Mutating a minibinder against bacterial thymidylate kinase

Target, bacterial thymidylate kinase: MSGAFITFEGIEGSGKTTQAKLLKGYLESKGLEVVLTREPGGTELSERIRQLLADPSLPIRPEAELMLFMASRAQHVRELIRPALERGATVICDRFADSSAAYQGYGRGIDLELISALNEFATGGLKPDLTILLDLDPEEGLRRARRGRGDLDRIELEELEFHRRVREGYLEMARREPDRFVVIRADVDIDSVHRRVREAVERCLGM

Starting binder: KKSLFSSLASILKDLFIVFLKFYKKKGNKNKKEKVKSIVKEVFDIFLNDGDSDDDDEKEVKDFLKSL

Backbone model:
Amino acid sequence: MSGAFITFEGIEGSGKTTQAKLLKGYLESKGLEVVLTREPGGTELSERIRQLLADPSLPIRPEAELMLFMASRAQHVRELIRPALERGATVICDRFADSSAAYQGYGRGIDLELISALNEFATGGLKPDLTILLDLDPEEGLRRARRGRGDLDRIELEELEFHRRVREGYLEMARREPDRFVVIRADVDIDSVHRRVREAVERCLGM
Amino acid sequence: KKSLFSSLASILKDLFIVFLKFYKKKGNKNKKEKVKSIVKEVFDIFLNDGDSDDDDEKEVKDFLKSL
Repeated sequence: MSGAFITFEGIEGSGKTTQAKLLKGYLESKGLEVVLTREPGGTELSERIRQLLADPSLPIRPEAELMLFMASRAQHVRELIRPALERGATVICDRFADSSAAYQGYGRGIDLELISALNEFATGGLKPDLTILLDLDPEEGLRRARRGRGDLDRIELEELEFHRRVREGYLEMARREPDRFVVIRADVDIDSVHRRVREAVERCLGM
Repeated sequence: KKSLFSSLASILKDLFIVFLKFYKKKGNKNKKEKVKSIVKEVFDIFLNDGDSDDDDEKEVKDFLKSL
């Protein structure tokens, strides 16, 4: 029996990493083998790509950025995710194909059909069984990253508008695929979010 | 032993073929040079990463010619 593929999506500051770790611990306590991973990353090549994408000294055009994300994803699926699923492990992945549609599509304006075609190739048609969208007001996310500083400057306002488009993109995707997405408010305490994550995952896995 | 460049090049070539086919299907004939520009940008990032050699540079040049 193939394992379950669970992804976390959401803007920065939404708690994806924390919730993914809590879910891993919970599922392992139930006797499941769990692989916790992230994108970009998860393989030697994909981690190198992650380092390059994070380098502020590299001005990268949006389409080049997209191709790097897709290369990371292709290797990640082939080398780590699909083999884990085939042996019956549950895979929890912090960001996946939906992130490229949300950020490079809705956020940056790259053609969503192009992103879909590239994702289809990169993933080999692999789709998550469950995508947990941790929905956070972008202003709250920026505040968490800024530690509550005062008024926003022009660069921060442009970043806020970008993340508003990203959030709206995620919500649109969730509306189009309501059987795959579960939207959870991320502006409440960690334990409340985790309980709702568990409930969604238990329903997905038939526990 | 496969180098990171060799693994990357294999994946990127296939992805760029998808990218080019997408624009051809949309009737954007003018986009071939844009795609080649993006290919060069992406591969140059890795060619300048210090793990490449003259054979890697030739491979990129040959791929660009094939487009």

All structures and binding effects described here were predicted by computation, not measured.

1. D14G+D49H+G50V made predicted binding stronger and became the working design. In the binder's second helix, D49 had formed a salt bridge with target R48, whereas H49 made a backbone hydrogen bond with R48 and lay against target L52 and L58. G14, in the first helix, gave up most of the contact with target F121, and V50, in a loop, grazed target R48. Removing acidic groups near nonpolar surfaces may have helped, but no mutation was tested alone.

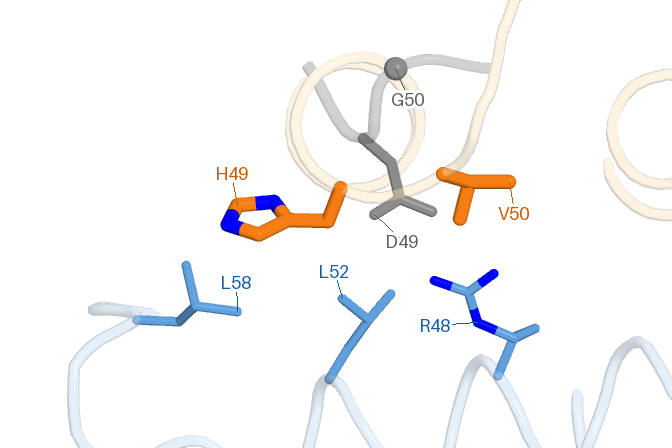
D49H+G50V beside target R48, L52 and L58, with old side chains gray, new ones orange and target residues blue. Only one of the repeated predictions is pictured each time, with dashes for its possible hydrogen bonds; a bond that most other predictions lack is treated as absent in the text.

2. L4M+I11F+L15V+E41R lowered predicted affinity and was dropped. Binder E41, in the second helix, had held target R61 through a salt bridge and a hydrogen bond to its backbone. R41 bonded to the backbone of target P59 instead, and binder S37 also lost its hydrogen bonds to R61. In the first helix, M4 and F11 reached more of the target, but the shorter V15 withdrew from target M70 and A71. These losses probably outweighed the added packing.

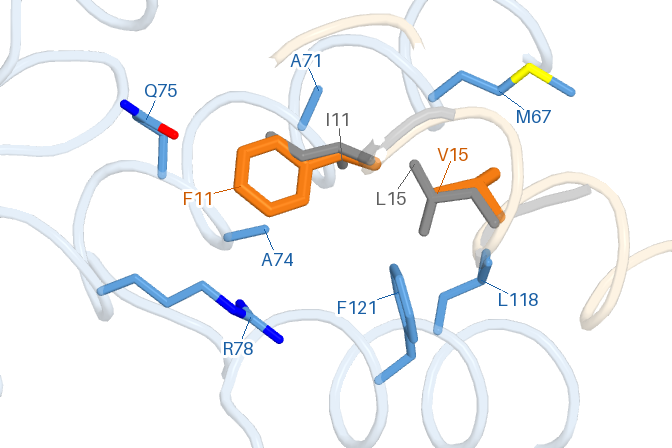
I11F+L15V among target M67, A71, A74, Q75, R78, L118 and F121.

3. With V18F+I38V+I45L, predicted binding was about the same, so the working design stayed. Binder F18 exchanged target A117 and L118 for E120 while keeping F121, and binder L45 lost target L52. V38 covered target E63, A64 and M67 as isoleucine had, suggesting that a smaller branched side chain suffices there.

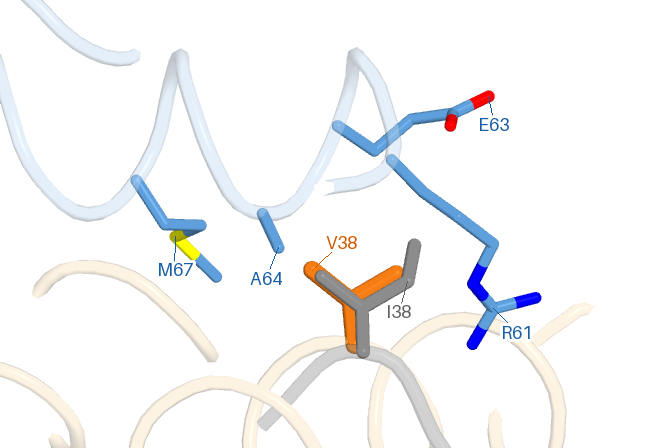
I38V next to target R61, E63, A64 and M67.

4. The calculation favored S7Q+K29A+N30E+E57R, and this mutant became the working design. Binder S7, in the first helix, had only brushed target L45 and Q75, while the longer glutamine rested against L45. Binder I45 also gained contact with target L58. Binder positions 29, 30 and 57 had no lasting contact with the target before or after. The extra packing is a plausible cause, although indirect effects of those other mutations cannot be excluded.

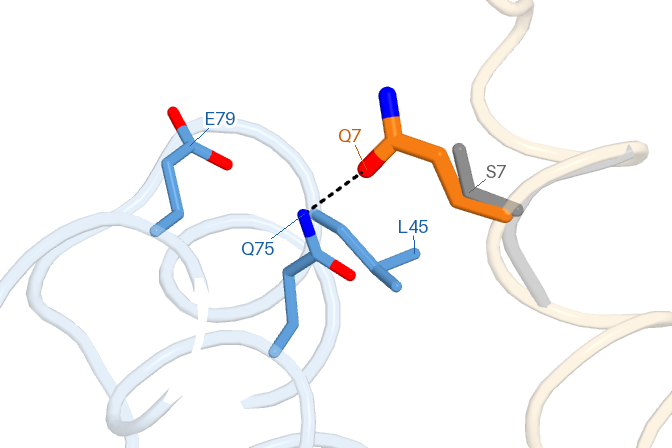
S7Q near target L45, Q75 and E79.

5. F19A+I38T+D51N gave weaker predicted binding than the new working design and was set aside. The ring of binder F19, in the first helix, had spanned target M67, L114 and L118, a hydrophobic patch that alanine could scarcely reach. T38 lost target M67, and loop position 51 stayed clear of the interface. Binder F16 and Y23 picked up contacts with the patch, but apparently could not replace the ring.

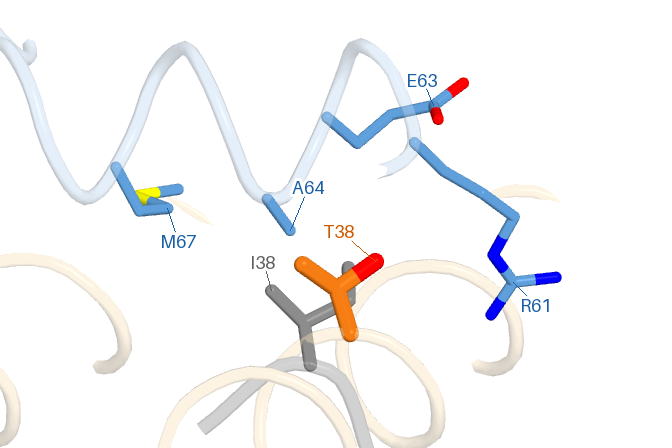
I38T beside target R61, E63, A64 and M67.

6. L15M+F22Y+I38V left predicted affinity essentially unchanged and was not kept. The flexible, nonpolar M15 retained leucine's partners and added target M67. Y22 hydrogen-bonded to target D111 but no longer lay against target E113, and V38 kept the contacts of isoleucine. These conservative changes seem to have amounted to an even exchange.

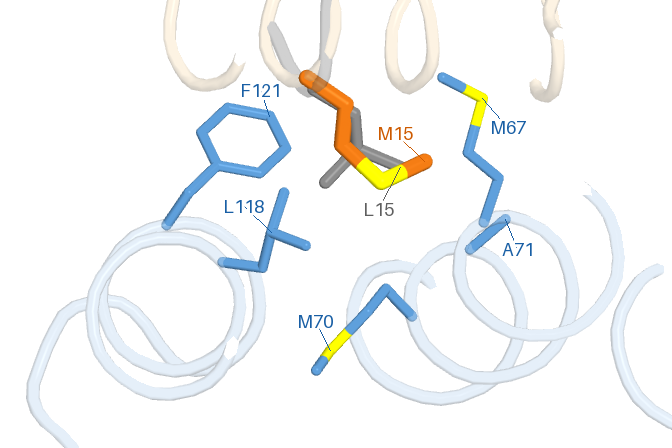
L15M among target M67, M70, A71, L118 and F121.

7. F19A+H49S+V50I+R57K was disfavored by the calculation and discarded. A19 again fell short of target M67, L114 and L118. S49 kept target L52 but lost L58, I50 only skimmed target L45 and R48, and K57 stayed away from the target. Both mutants containing F19A had weaker predicted binding, which points to a need for bulk at that position without isolating it.

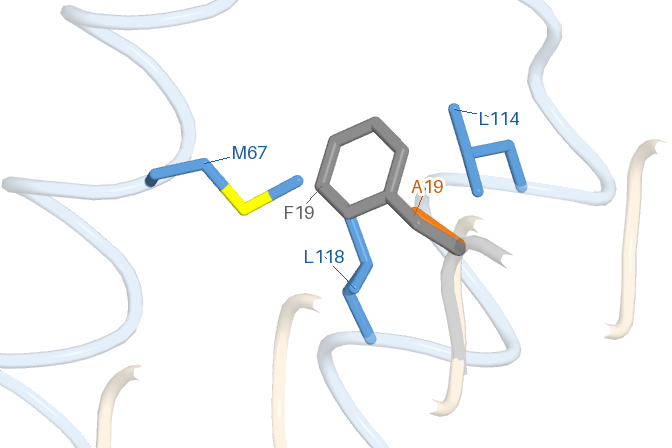
F19A facing target M67, L114 and L118.

8. For I11W+V18I+E41W+V50D, predicted binding was much weaker, and the working design stood. W11 added contacts with target R78 and F121 and a hydrogen bond to target Q75, while I18 kept valine's partners. However, W41 lay on target P59, I60 and A64 with no charge to pair with target R61, and binder S37 let go of R61 too. D50 lost touch with target R48. Larger aromatic surfaces apparently did not make up for the lost polar bonds.

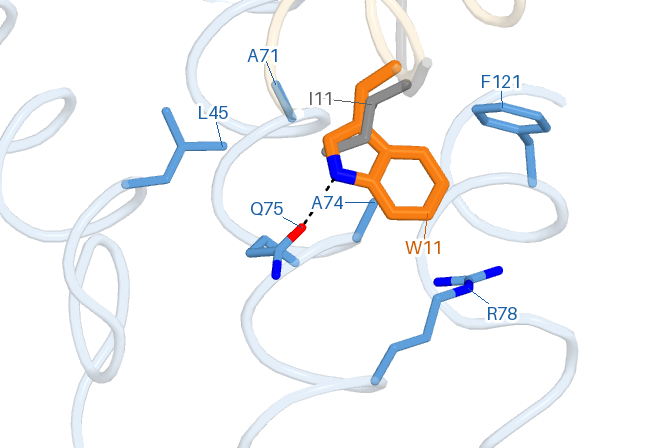
I11W with target L45, A71, A74, Q75, R78 and F121.

9. I38T+I45L+D55E made little difference to predicted affinity and was not adopted. Threonine, branched like isoleucine, still met target E63, A64 and M67. Binder L45 kept target I60 but lost L52 and L58, and E55, in the binder's third helix, lay outside the interface. The tolerance of T38 here suggests that F19A was the more costly change in mutant 5.

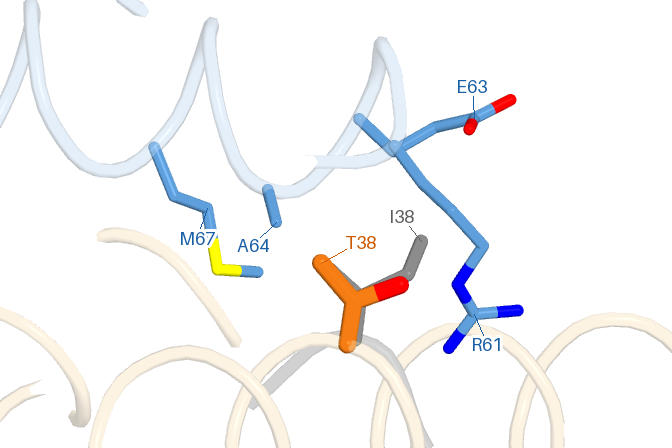
I38T with target R61, E63, A64 and M67 around it.

10. L15R+V18Y+V39I+E41Q was strongly disfavored by the calculation and rejected. The mutant could not be placed reliably on the target, so its contacts are unknown. Binder L15 had sat among target M70, A71, L118 and F121, where burying a charged arginine would probably be costly. Q41 also lacked the charge that had paired with target R61, and the larger Y18 and I39 may have contributed.

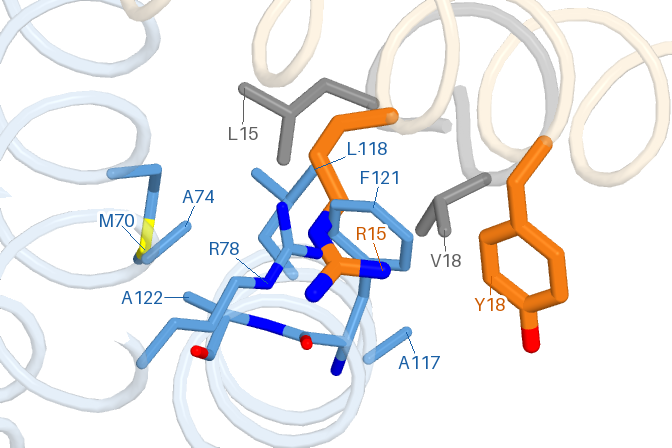
L15R+V18Y laid onto the working design's pose, near target M70, A74, R78, A117, L118, F121 and A122.

11. With L4Y+Q7K+L8M+G14R, all in the first helix, predicted affinity was much lower, and nothing was carried forward. R14 touched target F121 but brought its positive charge close to target R78. K7 lost target L45, and binder L15 and F19 both lost target L118. Y4 and M8 gained target R48 and I49, respectively, but charge repulsion and looser central packing may have mattered more.

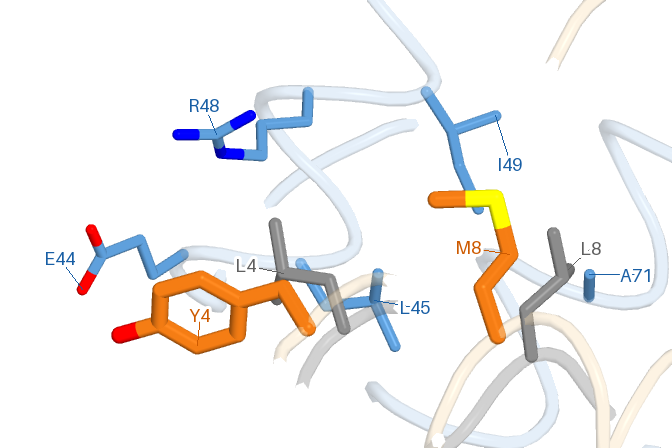
L4Y+L8M beside target E44, L45, R48, I49 and A71.

12. L4E+G14D+K34E+H49K made predicted binding much weaker and was dropped. Binder K34, in the second helix, had formed a salt bridge with target E63, and E34 put a like charge there instead. E4 paired with target R48 but also approached the acidic target E44. D14 returned to target F121, while K49 preserved the contacts with target L52 and L58. Repulsion from the target's glutamates is a likely explanation.

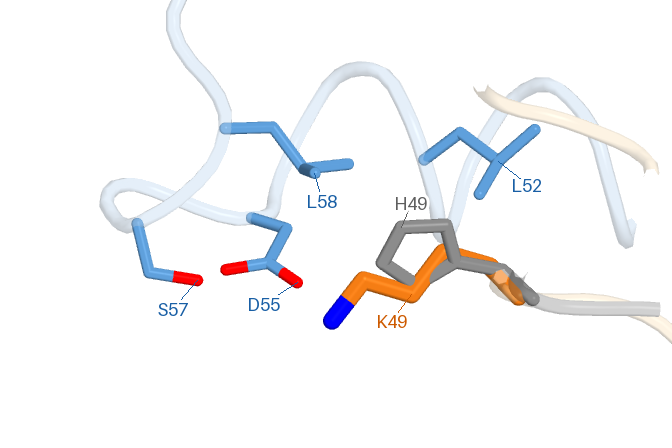
H49K near target L52, D55, S57 and L58.

13. The calculation rated F5V+I38T+I45L+K61D about level with the working design, which was retained. Binder T38 and L45 kept their predecessors' partners, and binder positions 5 and 61 remained off the interface. Binder H49 gained a hydrogen bond to target Q51, while binder Q7 and L15 lost target L45 and L118, respectively. These shifts may have been minor or may have cancelled out.

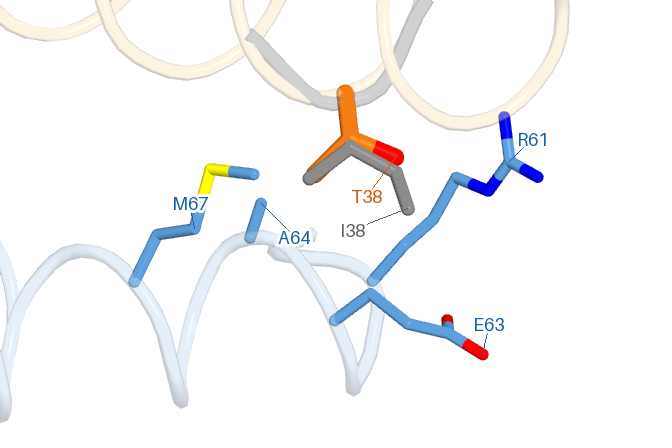
I38T opposite target R61, E63, A64 and M67.

14. Q7M+L15F+E41V had lower predicted affinity and was not kept. M7 still rested on target L45, and F15 traded target A71 for A74 and A122. The short, nonpolar V41 hardly reached target R61 and A64, and the hydrogen bonds from binder S37 to R61 disappeared. This fits the other replacements of E41, although F15 may share the responsibility.

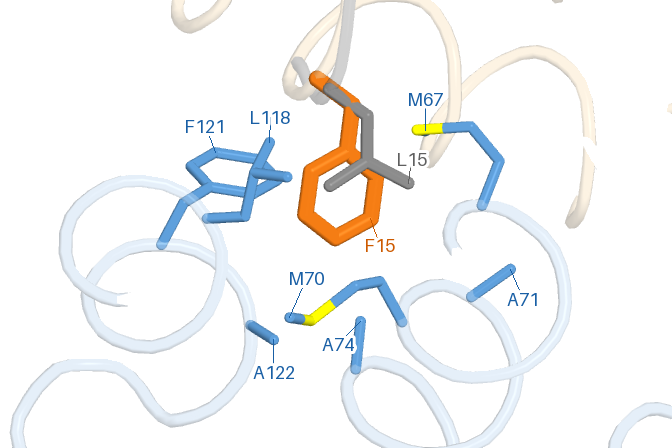
L15F among target M67, M70, A71, A74, L118, F121 and A122.

15. L4K+L15V+K25S+S37E weakened predicted binding and was set aside. K4 formed a salt bridge with target E44 but left target L45, and S25 lost the salt bridge to target E113. V15 gained target M67 while losing A71 and L118. E37 made only glancing contact with target R61, and binder E41 lost its hydrogen bond to that residue's backbone. Adding another acid near this arginine seems to have disturbed the existing arrangement, though any of these losses could have mattered.

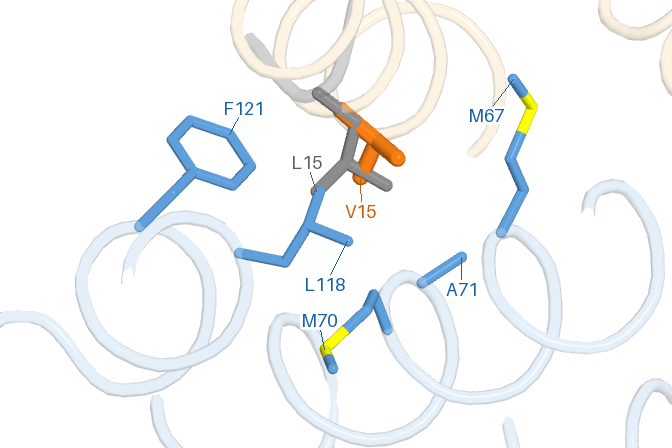
L15V facing target M67, M70, A71, L118 and F121.

The best design overall was mutant 4, which carried S7Q+D14G+K29A+N30E+D49H+G50V+E57R relative to the start. Its predicted binding was stronger than that of the starting binder, and its interface was modelled with confidence.

Final binder: KKSLFSQLASILKGLFIVFLKFYKKKGNAEKKEKVKSIVKEVFDIFLNHVDSDDDDRKEVKDFLKSL

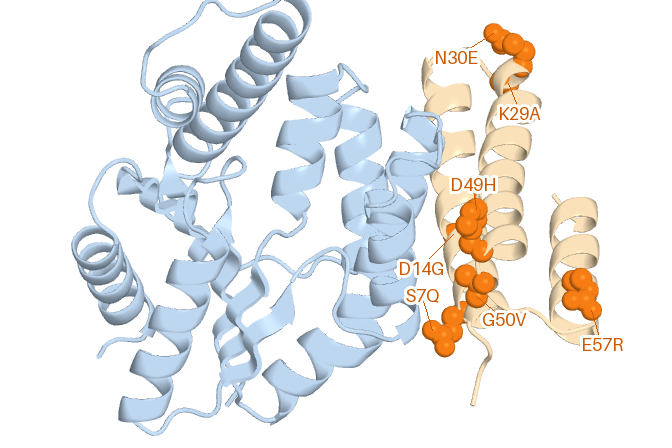
The whole final complex, with the target pale blue, the binder pale orange and side chains that differ from the start as orange spheres.

Against this target, the predictions favored a hydrophobic face on the binder's first helix, where I11, L15, V18 and F19 covered the surface around target M67, A71, L118 and F121. Leucine or methionine suited binder position 15, and a large ring suited position 19. In the second helix, position 38 accepted isoleucine, valine or threonine, and position 45 accepted isoleucine or leucine. Binder Q7, G14, H49 and V50 arrived in favored mutants, though their individual contributions remain inferences.

The predictions also favored complementary polar groups around that core: binder E41 and S37 at target R61, binder K34 at target E63, and binder K25 and K26 near target E113. Mutants were disfavored when they replaced E41, cut F19 to alanine, put valine or arginine at binder position 15, or placed like charges beside target E44, E63 or R78.